User: How can a binder grip a site that combines a strand of isoleucines and aspartates with a largely polar helix? It has to satisfy backbone groups, cover greasy side chains and accommodate charge. The target is an isochorismatase-like domain-containing protein from Corynebacterium.

Target: MQKNKRALIVVDVQAGFLSDYTSRCLPRVHELLASDEFDLVIATRFFNPDGSAFRTRINWDRLSSPEEVQLDRLVEARADIIIDKDTYGCGEALLSALKSHGISGATLVGIDTDVCVLQNAAYLFDHGVNVDVDLAGCATNGGPEADAAAARLMGRTIGYKHTRGHTAA

Starting minibinder: SRFLYTITLQLNDRTFVSVRNTSYKRARRSARRILKEYPGEDYELPTMDDDGDDDVEADYEAPGGVRYTIRRRRLRR

Computed backbone of the complex, before any changes:
């Protein structure tokens, strides 16, 4: 099976994750959504239920209301598949969606670069997906120092050649 | 009139996958293939009557206990 099919995976671009630190990812995310280069668009959507480890272990209760959970409007309009999860990563579901569509390559964008994006990128790397990350479409609520660290960790994890837009800061 | 079909699969207690397409046949095929990859079962999902013009939402449970929802919503242009 010789296919050049690629997916765009838009990680957790949701109202509750958008901030002064992260909104800068949106122009590139929207540009990629409008692109003809992807055969499948998958969006992930985090939700934070009562009793979660986020609430109990790290005292973090964000992403628990419909308003906070809401996907970016353009992301929701364009997604072929939406994966709802209460975890950082959802690699089994992502892998299932990719395999079911004959797709072995994926570009990841979204929030947070150093957390949910990294974890899903690493999972897909481990499972034989040709994964790229487009850093211009990624951002982190950890702020500028976390941004720089995220770019280095991403490059180390999946390869600098496959981490678009990194700069040696 | 065009419709958006959404098939939402509960893959486990923590993960839901919604497949969205304006063609029910394509949405159904994608959902079946997803289930075949994980958890690894081939489920015969319902066919849908194409002569209706109302919104639809129905919940189902397959013999293995997999829960899913099929939804049809009219699109406006």
């Amino acid at each position: 099976m010789q296919k050049n099919k690629r997916a765009l995976i838009v990680v957790d671009v949701q109202a509750g994750f958008l901030s002064d630190y992260t909104s800068r990812c949106l122009p590139r995310v929207h540009e990629l959504l409008a692109s003809d280069e992807f055969d499948l668009v998958i969006a992930t959507r985090f939700f934070n239920p009562d009793g979660s480890a986020f609430r109990t272990r790290i005292n973090w209760d964000r992403l628990s209301s419909p308003e906070e959970v809401q996907l970016d409007r353009l992301v929701e309009a364009r997604a072929d598949i939406i994966i709802d999860k209460d975890t950082y990563g959802c690699g089994e579901a992502l892998l299932s969606a990719l395999k079911s569509h004959g797709i072995s390559g994926a570009t990841l964008v979204g929030i947070d670069t150093d957390v949910c994006v990294l974890q899903n990128a690493a999972y897909l790397f481990d499972h034989g997906v040709n994964v790229d990350v487009d850093l211009a479409g990624c951002a982190t609520n950890g702020g500028p120092e976390a941004d720089a660290a995220a770019a280095r960790l991403m490059g180390r994890t999946i390869g600098y050649k496959h981490t678009r837009g990194h700069t040696a800061a | 009139s065009r419709f958006l079909y959404t098939i939402t699969l509960q893959l486990n207690d923590r993960t839901f996958v919604s497949v969205r397409n304006t063609s029910y046949k394509r949405a159904r095929r994608s959902a079946r293939r997803i289930l075949k990859e994980y958890p690894g079962e081939d489920y015969e999902l319902p066919t849908m009557d194409d002569d209706g013009d109302d919104d639809v939402e129905a919940d189902y449970e397959a013999p293995g206990g997999v829960r899913y929802t099929i939804r049809r919503r009219r699109l406006r242009r």

Expert: The binder's second strand pairs with the target's strand, with backbone hydrogen bonds from F16, S18 and R20 to target D84, I82 and D80. Its first helix lies along target E92 to H101. All structures and effects on binding here are computed, not measured.

User: What does P39Y do in the first trial?

Expert: It is predicted to be helpful and joins the running best. Neither residue at this helix position touches the target steadily. Binder I34 gains contact with target A97 and loses a backbone hydrogen bond to S96, which does not clearly explain the gain.

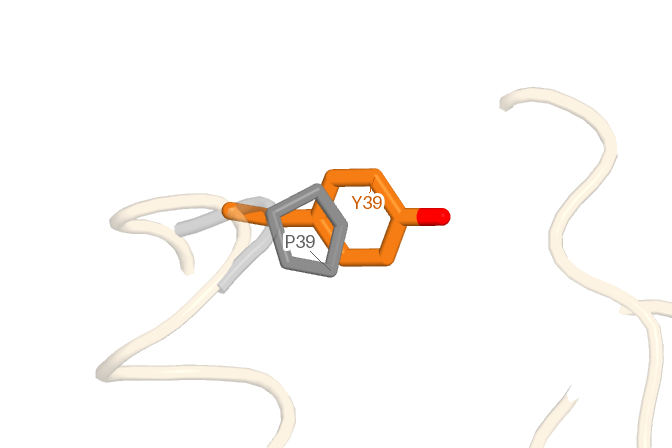
P39Y, old side chain gray and new orange, with no target residue (blue in other close-ups) near enough to draw. The close-ups each come from a single predicted structure, whose polar contacts are dashed; the text goes by what most predictions agree on, which may be fewer bonds.

User: And S30Y+R33H+I34H+E37W, along the binder's helix?

Expert: Predicted binding is greatly reduced. The old residues met target A97, S96, K99, S100 and H101, but the variant cannot be placed reliably. Its bulky rings may crowd that surface.

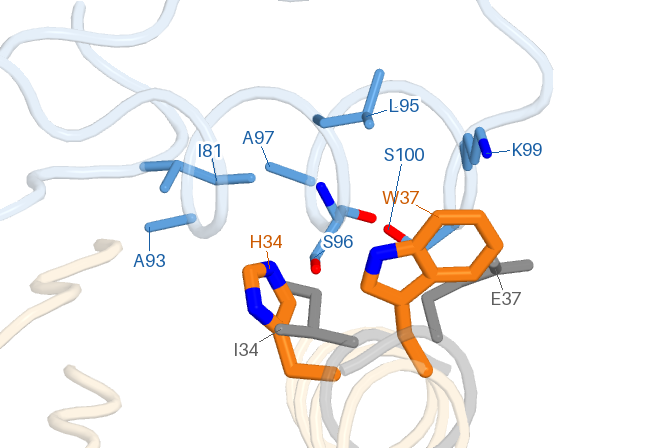
E37W and I34H, overlaid on the earlier pose near target S96, A97, K99 and S100.

User: What about T15V, on the second strand?

Expert: It is predicted to be harmless, but is not kept. Threonine only grazes target I83, D84 and A93, and the similarly shaped valine does likewise, also brushing K85.

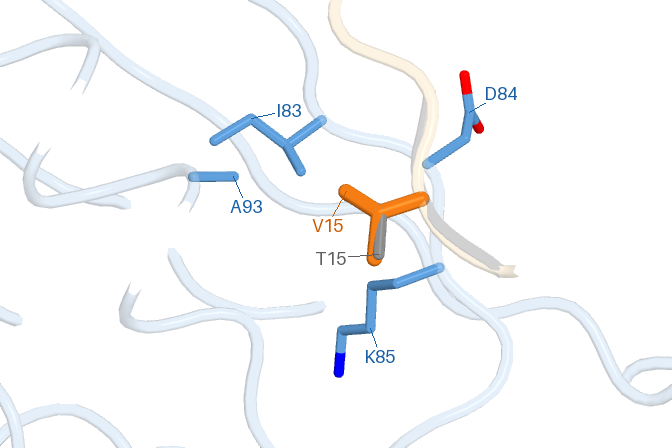
T15V beside target I83, D84, K85 and A93.

User: How does V17A+S18K+S30T+R33K fare?

Expert: The modelled interface deteriorates sharply, leaving no trustworthy arrangement. Binder V17 rested against target I83, and alanine may cover it poorly. The partners of target I82, H101 and S100 change too, so the cause is unresolved.

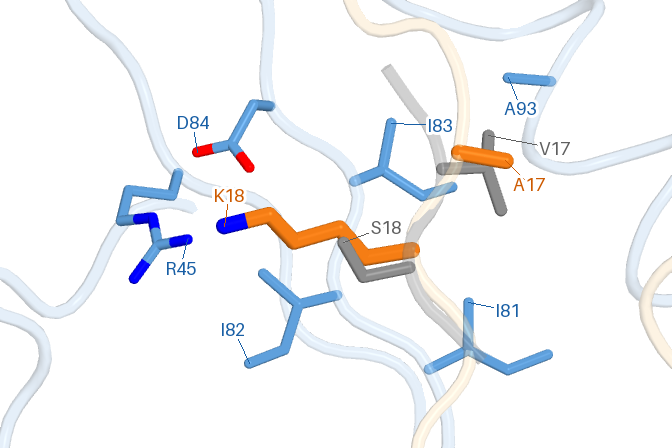
V17A and S18K, overlaid on the earlier pose near target I81 to D84.

User: What happens with L11F, on the first strand?

Expert: It is predicted to diminish binding. Phenylalanine touches target A93 as leucine did, while binder I34 gains target H101 and binder E37 loses target S100. The larger ring may nudge the helix.

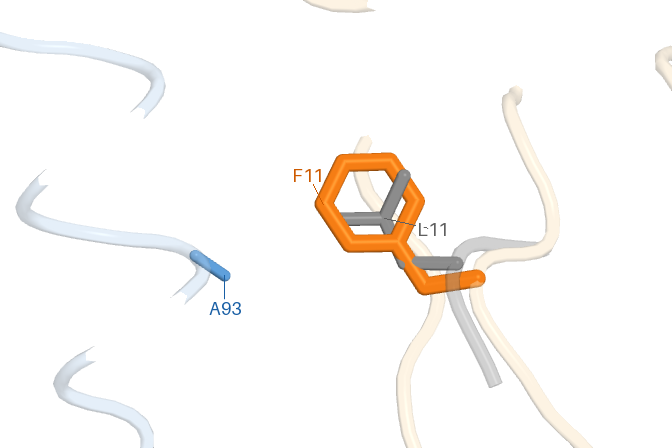
L11F next to target A93.

User: And K36F, in the helix?

Expert: Predicted binding is essentially unchanged, so K36 stays. Neither side chain holds a contact with the target, which probably leaves the ring nothing to cover.

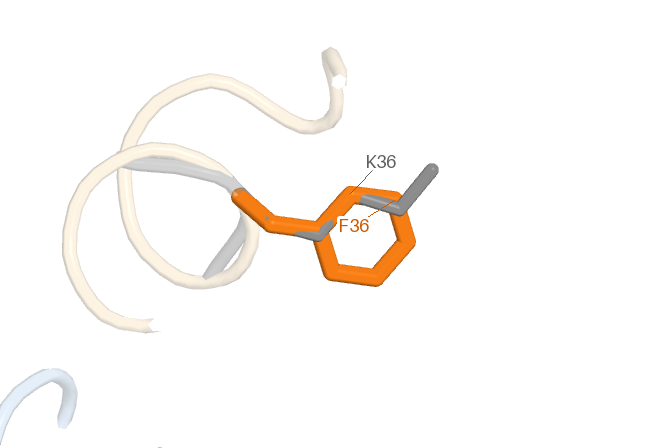
K36F, with no target residue close enough to show.

User: What about R26K, earlier in that helix?

Expert: This is predicted to be harmless, and the running best stands. The positive charge remains, and neither residue engages the target consistently.

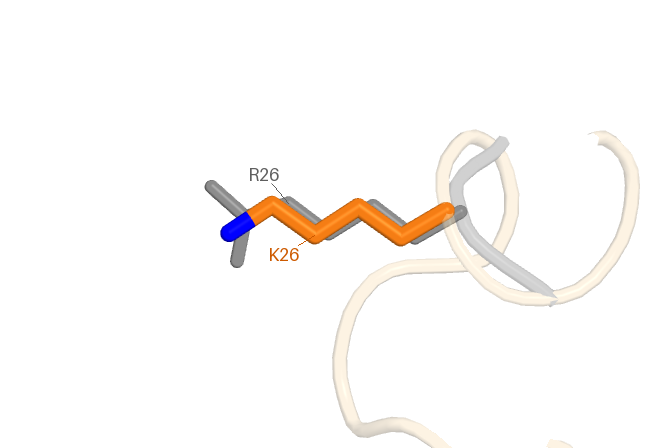
R26K, with no target residue within drawing range.

User: What does S18G do to the paired strand?

Expert: It is predicted to be harmful. The backbone hydrogen bond with target I82 survives, so contacts do not explain the loss. Glycine's flexibility may make the strand less stable.

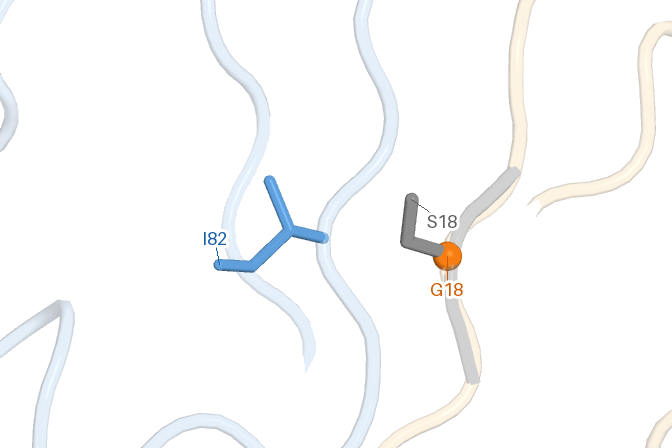
S18G opposite target I82.

User: How about R14S+R20E+S30T+E37L?

Expert: Predicted binding is much reduced. In the binder's loop, S14 still hydrogen-bonds to target D86 but loses the salt bridge and the T87 contact. Binder E20 stays paired with target D80, yet gives up I82 and hydrogen bonds to the E76 and A79 backbones. Binder T30 and L37 retain their neighbours, though the hydrogen bond to target H101 goes. Removing two arginines beside an acidic strand is a plausible cause.

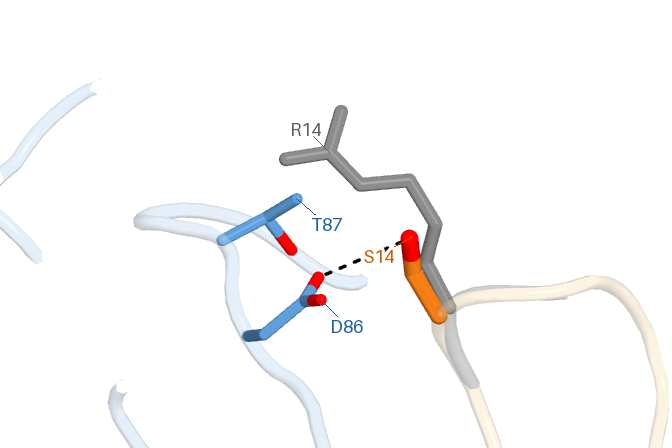
R14S with target D86 and T87.

User: And Y38E, late in the helix?

Expert: The modelled interface deteriorates. Tyrosine lay against target E92 and S96 and hydrogen-bonded to E92. Glutamate engages only S96, perhaps repelled by E92. Binder L11 and I34 also lose their contacts with target A93 and A97.

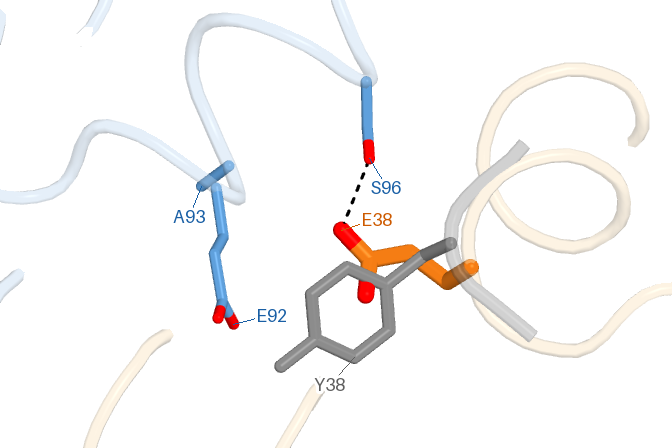
Y38E near target E92, A93 and S96.

User: What comes of T15V+F16R+S30I+A58Q?

Expert: The set is predicted to boost binding, and all four substitutions enter the running best. Binder R16 keeps phenylalanine's contacts with target D84 while bringing a complementary charge, though no salt bridge appears. Binder I30 trades a hydrogen bond to target H101 for packing against it, and binder R33 gains a hydrogen bond to the target's S100 backbone. T15V was neutral alone, and Q58, on the binder's third strand, makes no lasting contact. R16 and I30 are plausible contributors, but neither is isolated.

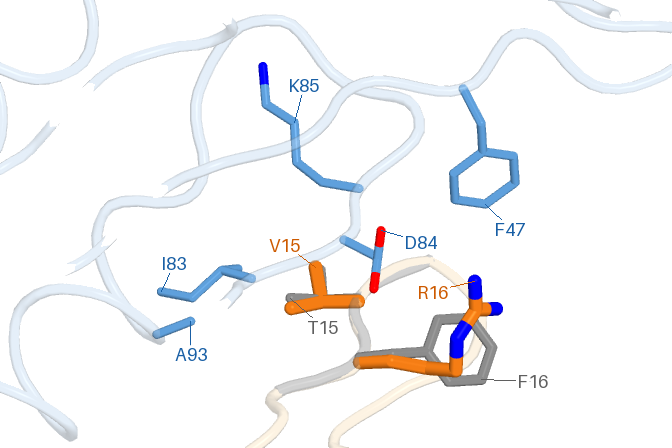
F16R and T15V with target F47, I83, D84, K85 and A93.

User: What about V19L, on the second strand?

Expert: Predicted binding is reduced. Valine skims target D80, and leucine also skims I81, but binder R20 loses contact with target I82, and binder R14 with target T87. The longer side chain may disturb how the strand sits.

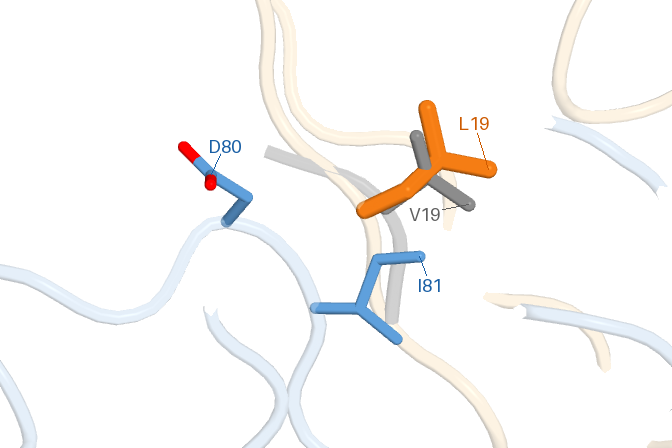
V19L beside target D80 and I81.

User: And L11N?

Expert: It is predicted to be harmful. Asparagine loses leucine's contact with target A93, and binder R14 gives up hydrogen bonds to target D86 while forming a salt bridge with E92. Together with L11F, this suggests that a medium-sized nonpolar side chain fits here.

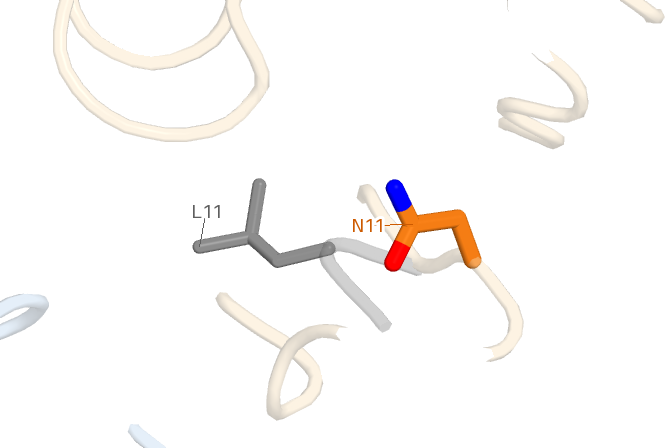
L11N, with the old binder overlaid on the new pose and no target residue near enough to draw.

User: How does R16Q+S18G+I30L+Y38F do?

Expert: The modelled interface deteriorates badly. Binder Q16 retains only its backbone bond to target D84, L30 shifts from target H101 to I81, and F38 touches target S96 as well as E92. S18G was unfavorable alone, and the others may add to that cost.

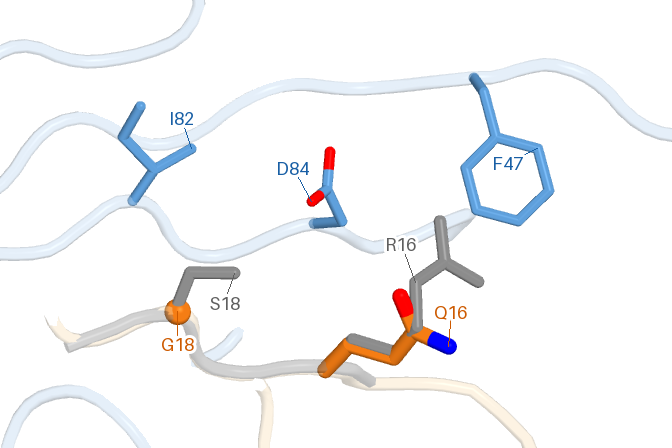
R16Q and S18G near target F47, I82 and D84.

User: What does R14K do in the loop?

Expert: Predicted binding is about the same, and R14 stays. Lysine loses a hydrogen bond to the backbone of target D86 but preserves the salt bridge and the T87 contact, suggesting that either long cation serves.

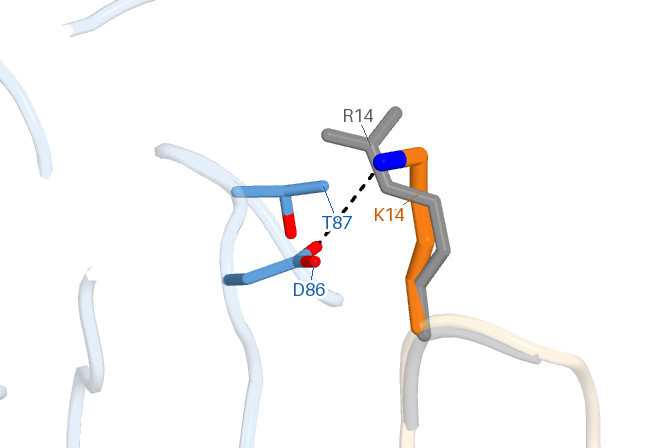
R14K with target D86 and T87.

User: And R16Q+I30L+R33N+E37W?

Expert: This is predicted to diminish binding greatly. Again binder Q16 stops packing against target D84, and L30 leaves target H101 for I81. Binder N33 keeps its hold on target S100, and W37 adds S100 and a hydrogen bond to the target's K99 backbone. R16Q+I30L appears in two large losses, making it suspect without proving it responsible.

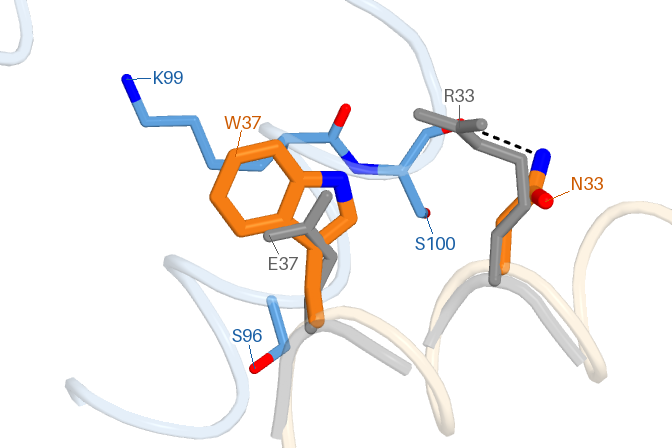
E37W and R33N beside target S96, K99 and S100.

User: What about R14Y+I30E+R33T+I34Y?

Expert: It is predicted to be very harmful. Binder Y14 cannot form the salt bridge with target D86, and T33 loses the hydrogen bond to the target's S100 backbone. New hydrogen bonds, from binder E30 to target H101 and from Y34 to the target's A93 backbone, apparently do not compensate. The individual effects cannot be separated.

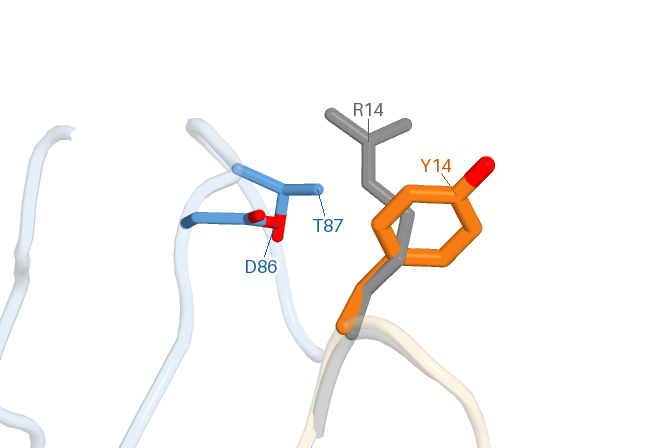
R14Y against target D86 and T87.

User: Which design comes out best overall?

Expert: The one carrying T15V+F16R+S30I+P39Y+A58Q, whose predicted binding is greatly improved over the start, with a confidently modelled interface.

Final sequence: SRFLYTITLQLNDRVRVSVRNTSYKRARRIARRILKEYYGEDYELPTMDDDGDDDVEQDYEAPGGVRYTIRRRRLRR

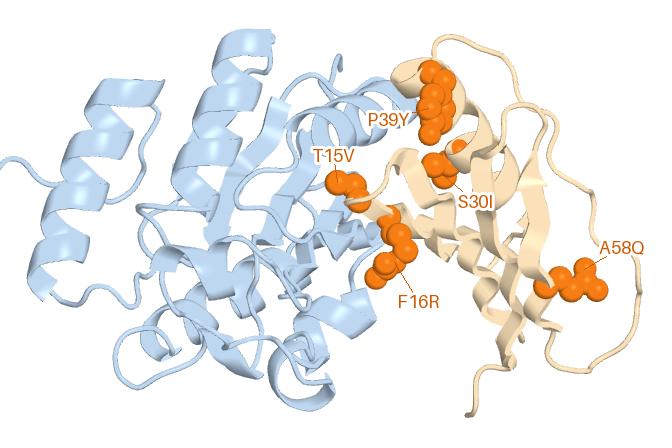
The final complex, target pale blue and binder pale orange, with side chains that differ from the start as orange spheres.

User: So what does this target want from a binder?

Expert: The predictions favor a strand paired through binder positions 16, 18 and 20 with target D84, I82 and D80. Positive side chains appear to suit this acidic stretch: arginine or lysine at 14 for target D86, and arginines at 16 and 20, though those two were changed only in combinations. They also favor leucine at 11 against target A93, and tyrosine over glutamate at 38 beside target E92. In the best model, binder V17 covers target I83, while I30, R33, I34 and E37 line the target's helix.

They disfavor glycine at binder position 18, leucine at 19, and phenylalanine or asparagine at 11. Combined substitutions also argue against stripping away the positive charges or loading the helix face with rings.